Designing a minibinder for a bacterial Hsp90 activator homologue

The target is a bacterial protein annotated as Activator of Hsp90 ATPase homologue 1/2-like C-terminal domain-containing protein.

Target sequence: MKDLTVNKTYGTFTSESEVRFQRLLPGPIETVWEYLVDSEKRGTWLAKGTMELKVGGKVELNFLHSSLSEEKTYPDRFKAMENGISGVETITAIEAPRLLSFTWHPNSEVRFELEEKGEDVLLTLRHYKLTDEFGKLMVSSGWHTHLDILVSKLYRESVPKFWQTFAKHETAYGEKLKITAKK

Starting binder sequence: MDLEDLLDEEEIEIIEDLAEGIEKFIFLIAEKIMKKAMKRHGVKMSEKEFEEELMKLMKELERRR

Predicted complex (target, then binder):
Amino acid sequence: MKDLTVNKTYGTFTSESEVRFQRLLPGPIETVWEYLVDSEKRGTWLAKGTMELKVGGKVELNFLHSSLSEEKTYPDRFKAMENGISGVETITAIEAPRLLSFTWHPNSEVRFELEEKGEDVLLTLRHYKLTDEFGKLMVSSGWHTHLDILVSKLYRESVPKFWQTFAKHETAYGEKLKITAKK
Amino acid sequence: MDLEDLLDEEEIEIIEDLAEGIEKFIFLIAEKIMKKAMKRHGVKMSEKEFEEELMKLMKELERRR
């Protein structure tokens, strides 16, 4: 019997500048790796784009959140990206099929680590160099939502609606981080 | 050249409203607005210079809030 309760856990704030997520995914590890590095597979849960698979390599991220789930309506504050938005990052570490990290503009970095657990794969995501509370809120809410979609797709389950799920997680992380409205 | 001088009042307000803190998508949205303004004014700069100047502007607008 698989215990998949880890797949519903909140990110852990492991320091003032870092959040960590863990997810147990179906193997093999090479399949999970392709969901990190292949443009089309990564595009099903995060963003399409090419990667130069070497330290210093270019990462193109072409975000189109409406393509990830049935939900097409963006919140007003994100309307400017409803037709897509793109950025470029740089690989800071790579060791296939177990380690990928790249920059996350403007000032942070994300790291994915994969570890075989029998027939399953433990994915650990760390996002670090987070400089403020708003960044922690947005990054944790975003990654939780994207990981919900990844988990759903790899287990062939119904895919949650992106912006509705993001809003739920944003409320939860706002409470965890004690972020309140301010003037 | 000061990038703020390229923006109209509405564009400044949009970036100010976004600048609760610096995060990837907020930065990308501000970048899109600024590149449109640069094209409108025929202004060019290197990608590195652009990112540095935009970050400075966003931090200044955050401070003014």

All structures and changes in binding described here come from computation, not from experiment.

Design 1. What happens with G21A, which adds a methyl group in the loop after the binder's first helix?

Prediction: Binding is computed to be reduced. Gly21 only grazes the target's Asp132 and Phe134, and with alanine there the binder cannot be placed reliably. Such light contacts do not explain the loss. The starting sequence remains the current lead.

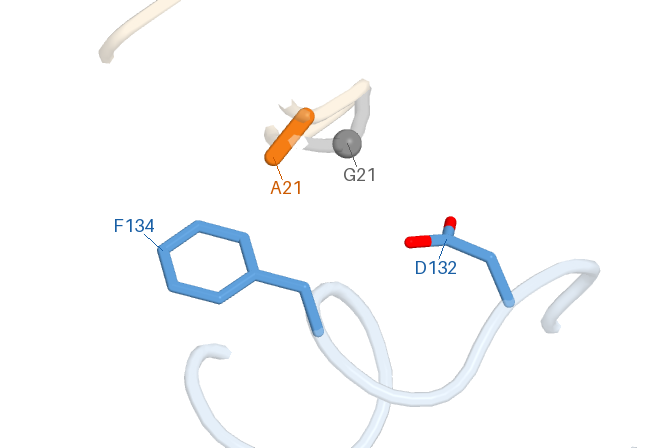
G21A near target Asp132 and Phe134, with the old side chain in gray, the new one in orange and target residues in blue. These views use one predicted model apiece and draw its polar contacts as dashes; the description keeps to bonds found in a majority of the models.

Design 2. What does K32N do in the binder's second helix?

Prediction: Modelled binding is essentially unchanged. Lys32 brushes the target's Ala80 and Gly84, while Asn32 makes no lasting contact, so there is probably little to lose here. The mutation is not kept.

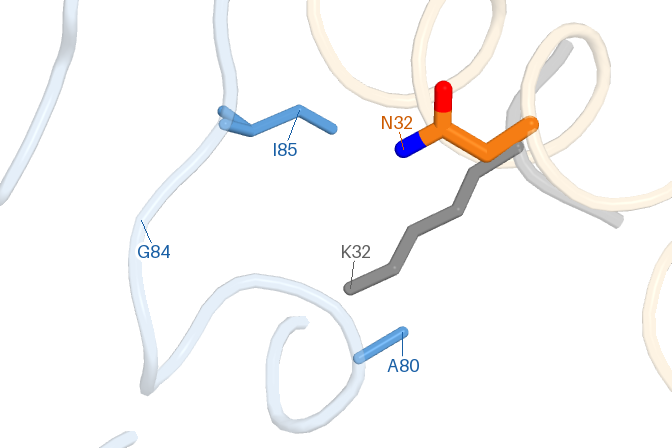
K32N with target Ala80, Gly84 and Ile85.

Design 3. How does the binder fare with E9P/K24L/F25M/I26M, one mutation in the first helix and three at the start of the second?

Prediction: Computed affinity increases, and this becomes the current lead. Lys24 lies against the target's Phe63 and Trp104 and forms a salt bridge with its Glu89. Leu24 gives up the bridge, keeps both aromatic neighbors and meets target His105, with which it forms a backbone-to-backbone hydrogen bond. A nonpolar side chain plausibly suits these rings.

Met25 retains Phe25's contacts with target Phe63 and Met81 but not His65, and position 26 moves from target Phe134 to Phe78. The binder's Glu23 gains a hydrogen bond to target Trp104 and contact with Val139, while its Phe27 reaches target His105. Position 9 has no steady contact before or after. No single mutation can take the credit.

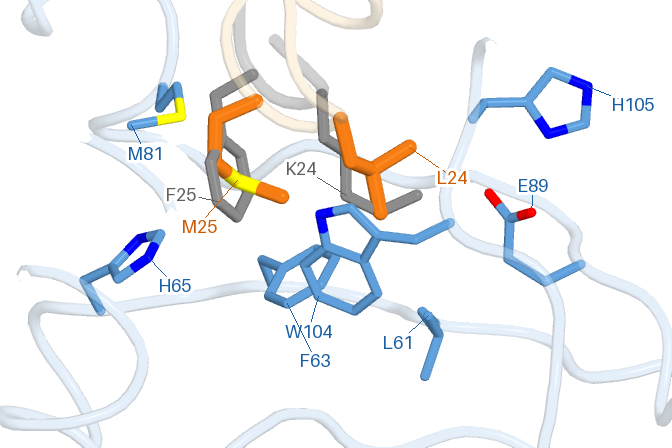
K24L and F25M with target Phe63, His65, Met81, Glu89, Trp104 and His105.

Design 4. What follows from E23D/L24E, where the binder's loop joins its second helix?

Prediction: There is a large predicted loss, and no dependable bound structure emerges. Aspartate may be too short to keep Glu23's hydrogen bond to target Trp104, while Glu24 would put a negative charge among aromatic rings and near target Glu89. Either could be responsible, and both are dropped.

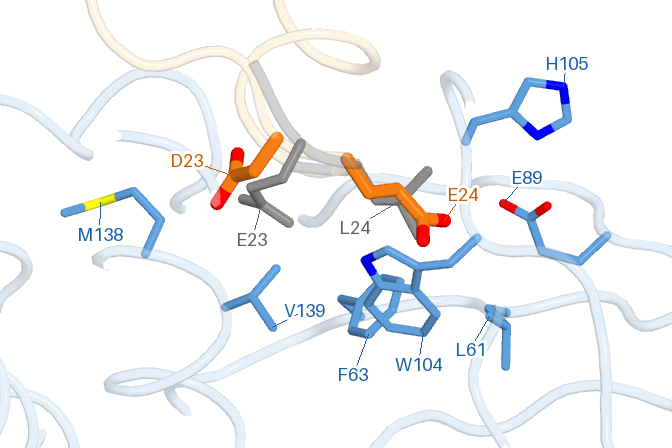
E23D/L24E with target Phe63, Glu89, Trp104, Met138 and Val139.

Design 5. How does I29E, in the second helix, affect binding?

Prediction: The mutation is computed to be unfavorable and is set aside. Ile29 rests against the target's Ala80 and Met81, whereas Glu29 holds only Ala80. The binder also loses a salt bridge from Glu20 to target Lys182 and a hydrogen bond from Lys32 to the backbone of target Ala80. This nonpolar patch seems to prefer a hydrophobic partner.

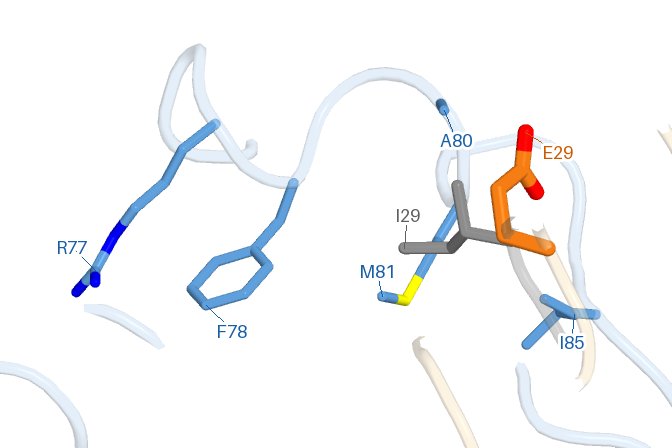
I29E with target Ala80, Met81 and Ile85.

Design 6. What is the effect of L24Y, an aromatic ring at the start of the second helix?

Prediction: Modelled affinity decreases, so leucine stays. Tyr24 still touches the target's Phe63, Trp104 and His105 and adds a hydrogen bond to Glu89, but the backbone bond to His105 disappears. Binder Glu20 also parts from target Phe134 and Lys182, and binder Ile22 from target Pro106. The larger ring may displace the neighboring loop, costing more than the new bond returns.

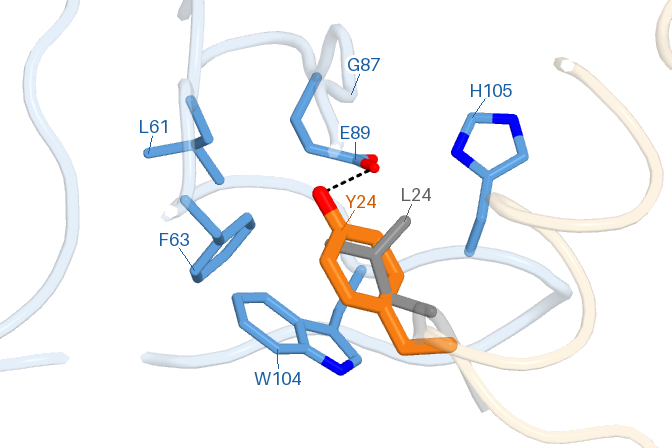
L24Y with target Phe63, Glu89, Trp104 and His105.

Design 7. What comes of L18M/L24P/F27Y/I29A, spread over the first two helices?

Prediction: The set is predicted to be very harmful and is discarded. The binder's placement becomes uncertain. Proline at 24 has no backbone NH to donate, which could disrupt the pairing with target His105, and Ala29 offers less surface to target Ala80 and Met81. Tyr27 alters a ring lying against target His105 and Pro106, while Leu18 has no steady contact to lose. Their effects cannot be separated.

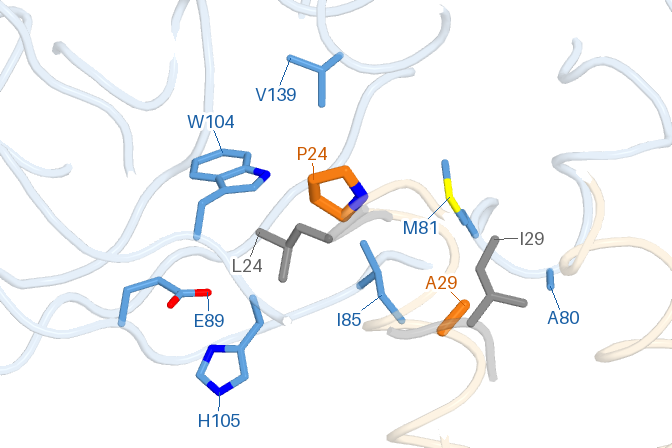
L24P and I29A with target Ala80, Met81, Ile85, Trp104 and His105.

Design 8. How does G21N/L28M, in the loop and second helix, compare with the current lead?

Prediction: Computed binding is greatly reduced, with no trustworthy arrangement of the complex. In the current lead, Gly21 skims the target's Asp132, Phe134, Gly135 and Met138, and Leu28 sits on its Phe63 and the strand from Ile85 to Gly87. Asparagine may crowd the loop, or methionine may fit the strand less well. Neither is kept.

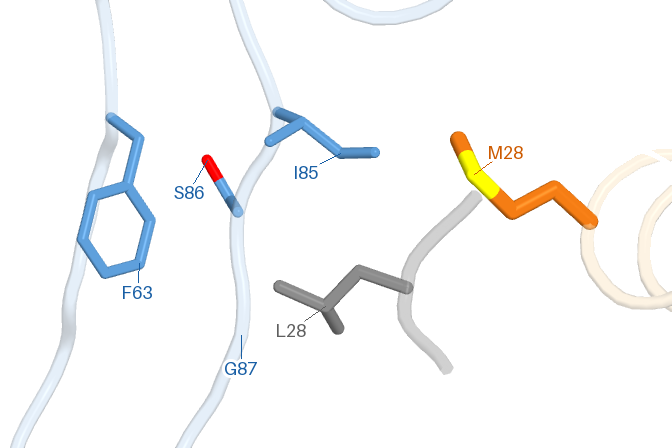
L28M, overlaid on the current lead's pose, with target Phe63, Ile85, Ser86 and Gly87.

Design 9. What does L24W do at the start of the second helix?

Prediction: Expected affinity decreases sharply, and the current lead stands. Leucine's contacts with target Phe63, Trp104 and His105 give way to an unresolved binding mode. Together with the tyrosine result, this suggests that the site has limited room for large rings.

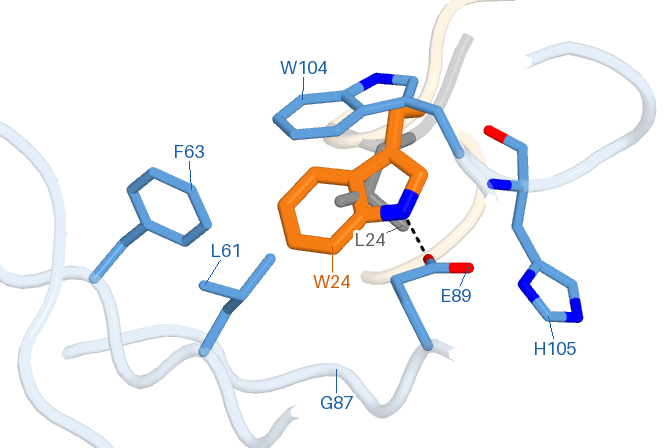
L24W with target Leu61, Phe63, Glu89, Trp104 and His105.

Design 10. What happens with E20D/L24M/M25V/K32D, on either side of the loop?

Prediction: The combination is computed to be highly unfavorable and is not retained. The binder finds no convincing position. All four original residues engage the target: Glu20 at Phe134 and Lys182, Leu24 at Phe63, Trp104 and His105, Met25 at Phe63 and Met81, and Lys32 at the Ala80 backbone. Shorter side chains at 20, 25 and 32 may fail to reach, but the cause is not isolated.

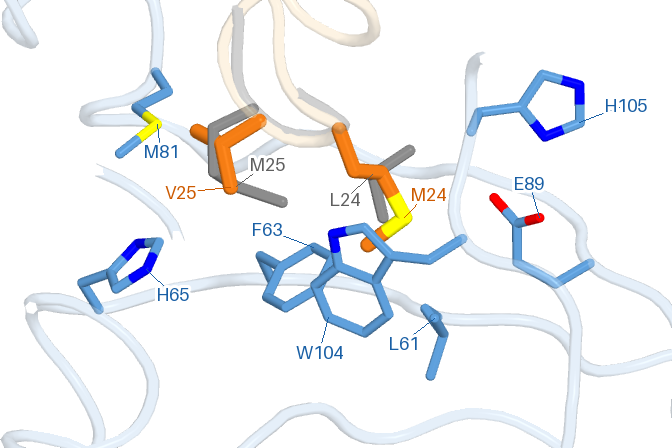
L24M and M25V with target Phe63, Met81, Trp104 and His105.

Design 11. How does binding respond to M25P/E31K/K32Q/E51D, in the second and third helices?

Prediction: The set is predicted to be about neutral and is not carried forward. Pro25 keeps methionine's contacts with target Phe63 and Met81, and proline is often tolerated in a helix's first turn. Gln32 and Asp51 lose hydrogen bonds to target Ala80 and His105, respectively, and position 31 stays out of steady contact.

Binder Glu20 loses its contact with target Phe134 and its bridge to Lys182. New contacts from binder Leu24, Met26 and Ile29 to target Glu89, Met138 and Ile85, in that order, may compensate.

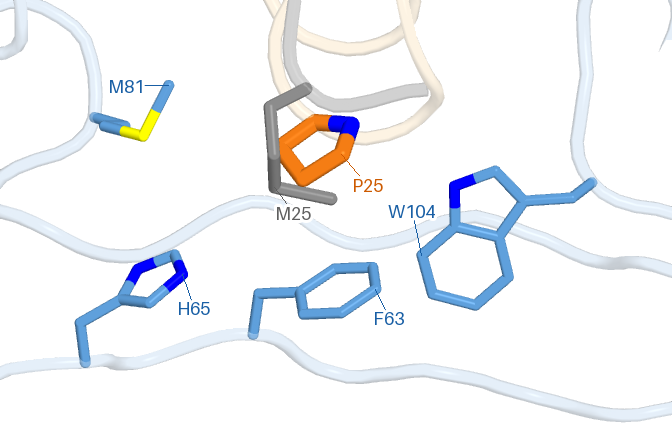
M25P with target Phe63, His65, Met81 and Trp104.

Design 12. What results from G21A/M55D, in the loop and third helix?

Prediction: Computed binding is improved, and both mutations enter the current lead. Ala21 settles against target Phe134, which glycine only skims. Position 55 trades contact with target Pro106 for a hydrogen bond to His105, a suitable partner for a carboxylate. Binder Ile22 and Ile29 add contacts with target Asp132 and Ile85, respectively. Since G21A alone gives a predicted loss in the starting sequence, either its effect depends on its surroundings or Asp55 outweighs it.

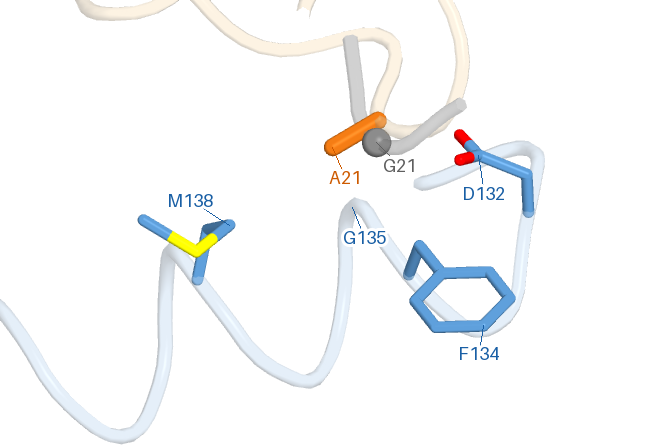
G21A with target Asp132, Phe134, Gly135 and Met138.

Design 13. What does E20L/M25L do by placing a leucine on each side of the loop?

Prediction: A large predicted loss follows, and the pair is dropped. Position 20 still touches target Phe134, and position 25 still touches Phe63 and Met81. Only binder Glu51's contact with target His105 is lost, so the contacts leave the size of the effect unexplained.

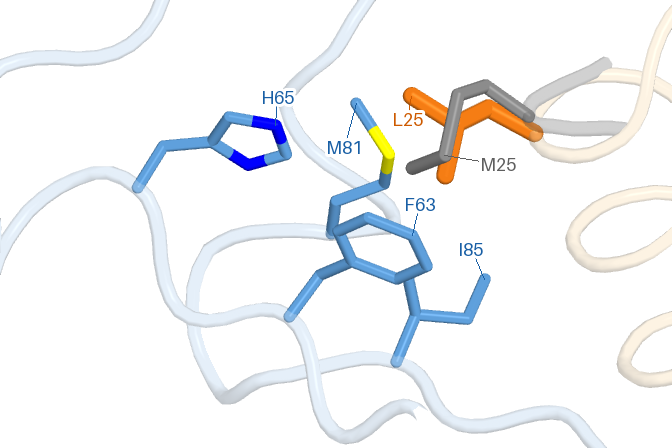
M25L with target Phe63, His65, Met81 and Ile85.

Design 14. How does E20Y/E23Y/L24K/L28V fare, in and around the loop?

Prediction: Modelled affinity falls steeply, and the current lead is retained. No well-defined complex results. Tyr23 removes the carboxylate that bonds to target Trp104, Lys24 returns a charge beside target Phe63, and Val28 shortens the side chain facing the target's Ile85 strand. Any of these might contribute, as might the bulk of Tyr20 near target Phe134.

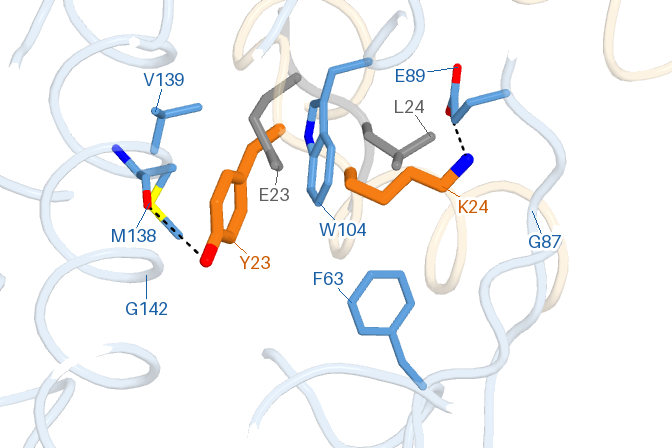
E23Y and L24K with target Phe63, Glu89, Trp104, Met138 and Val139.

Design 15. What is the effect of E23V alone, in the loop?

Prediction: It is predicted to be strongly harmful, so glutamate stays. Val23 keeps contact with the target's Met138 and Val139 and adds Gly135, but its side chain cannot hydrogen-bond to Trp104. Binder Ile22 also loses its hold on target Asp132, including a backbone hydrogen bond. New bonds from binder Asp55 and Lys59 to target Asn107 do not make up the difference, suggesting that Glu23 helps anchor the loop.

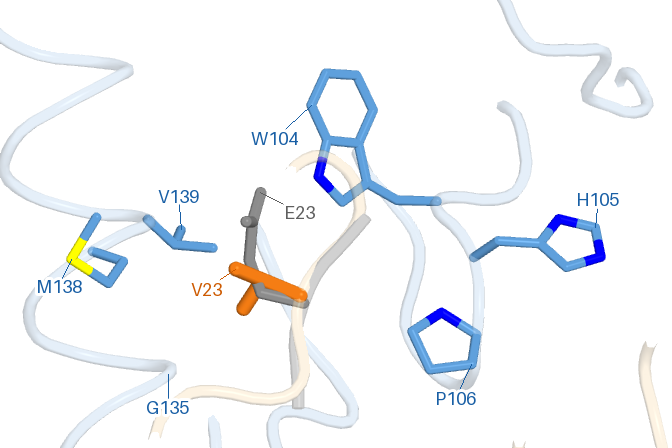
E23V with target Trp104, Gly135, Met138 and Val139.

Design 16. What comes of E20V/L24Q/L28Y/D55Q, involving all three helices?

Prediction: Computed binding is much reduced, and the set is discarded. Gln24 and Tyr28 both hydrogen-bond to target Glu89, and Gln55 to Asn107, but positions 24 and 55 lose their bonds to target His105. Val20 only brushes target Phe134, Ala21 shifts from that ring to Phe78, and binder Ile22 loses target Pro106 and its bond to Asp132. The added polar contacts apparently cannot repay an unseated loop.

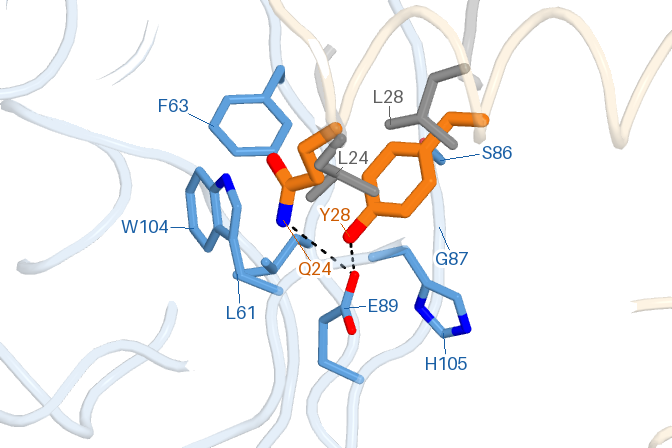
L24Q and L28Y with target Phe63, Gly87, Glu89, Trp104 and His105.

Design 17. What happens with I22L, which moves a side-chain branch in the loop?

Prediction: There is a large predicted gain, making this the current lead. Leu22 keeps isoleucine's contacts with target Pro106 and Asp132, including the backbone hydrogen bond, and also reaches Asn107. Branching farther from the backbone may give a closer fit. Binder Lys59 now touches target Asn107 too. The gain comes despite binder Glu62 approaching the like-charged target Asp132, and binder Lys32 losing its bond to target Ala80.

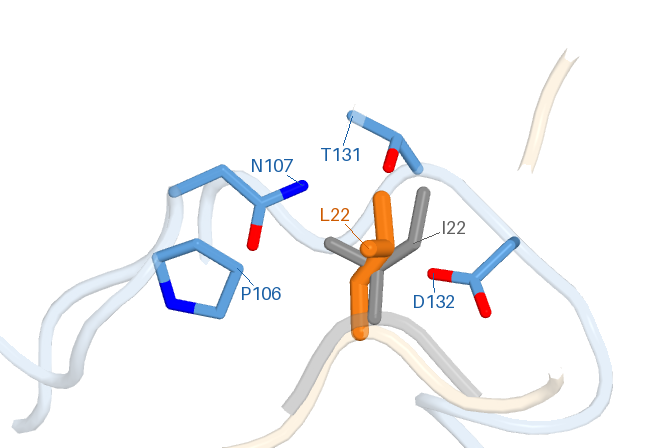
I22L with target Pro106, Asn107, Thr131 and Asp132.

The best design overall is design 17, which carries E9P/G21A/I22L/K24L/F25M/I26M/M55D. Its predicted binding is greatly improved over the start, and its interface is modelled with confidence.

Final binder sequence: MDLEDLLDPEEIEIIEDLAEALELMMFLIAEKIMKKAMKRHGVKMSEKEFEEELDKLMKELERRR

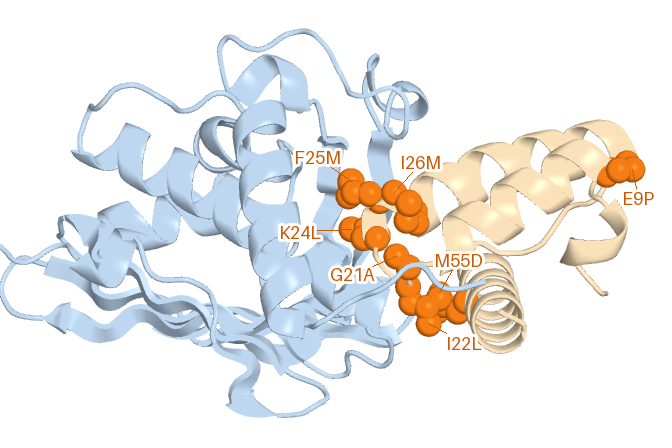
The final complex, with the target in pale blue, the binder in pale orange and side chains that differ from the start as orange spheres.

For this target, the predictions favor an interface carried by binder positions 20 to 29. In the loop, they favor leucine at 22, against target Pro106, Asn107 and Asp132, and glutamate at 23, hydrogen-bonded to target Trp104. At 24 they favor leucine, a medium-sized nonpolar residue that fits against target Phe63 and Trp104 while its backbone pairs with His105. Single mutations support each choice, as well as hydrophobic Ile29 against target Ala80 and Met81.

Less directly supported are binder Glu20 and Ala21 at target Phe134, and a hydrophobic face of Met25, Met26, Phe27 and Leu28 covering target Phe63, Phe78, Met81, Ile85 and Pro106. The third helix adds contacts along target His105 to Asn107 through Glu51, Asp55 and Lys59, while binder position 32 appears to matter little.

The predictions argue against large aromatic rings at 24, valine at 23 and a negative charge at 29. They also disfavor new hydrogen bonds gained at the expense of the backbone bonds to target His105 and Asp132.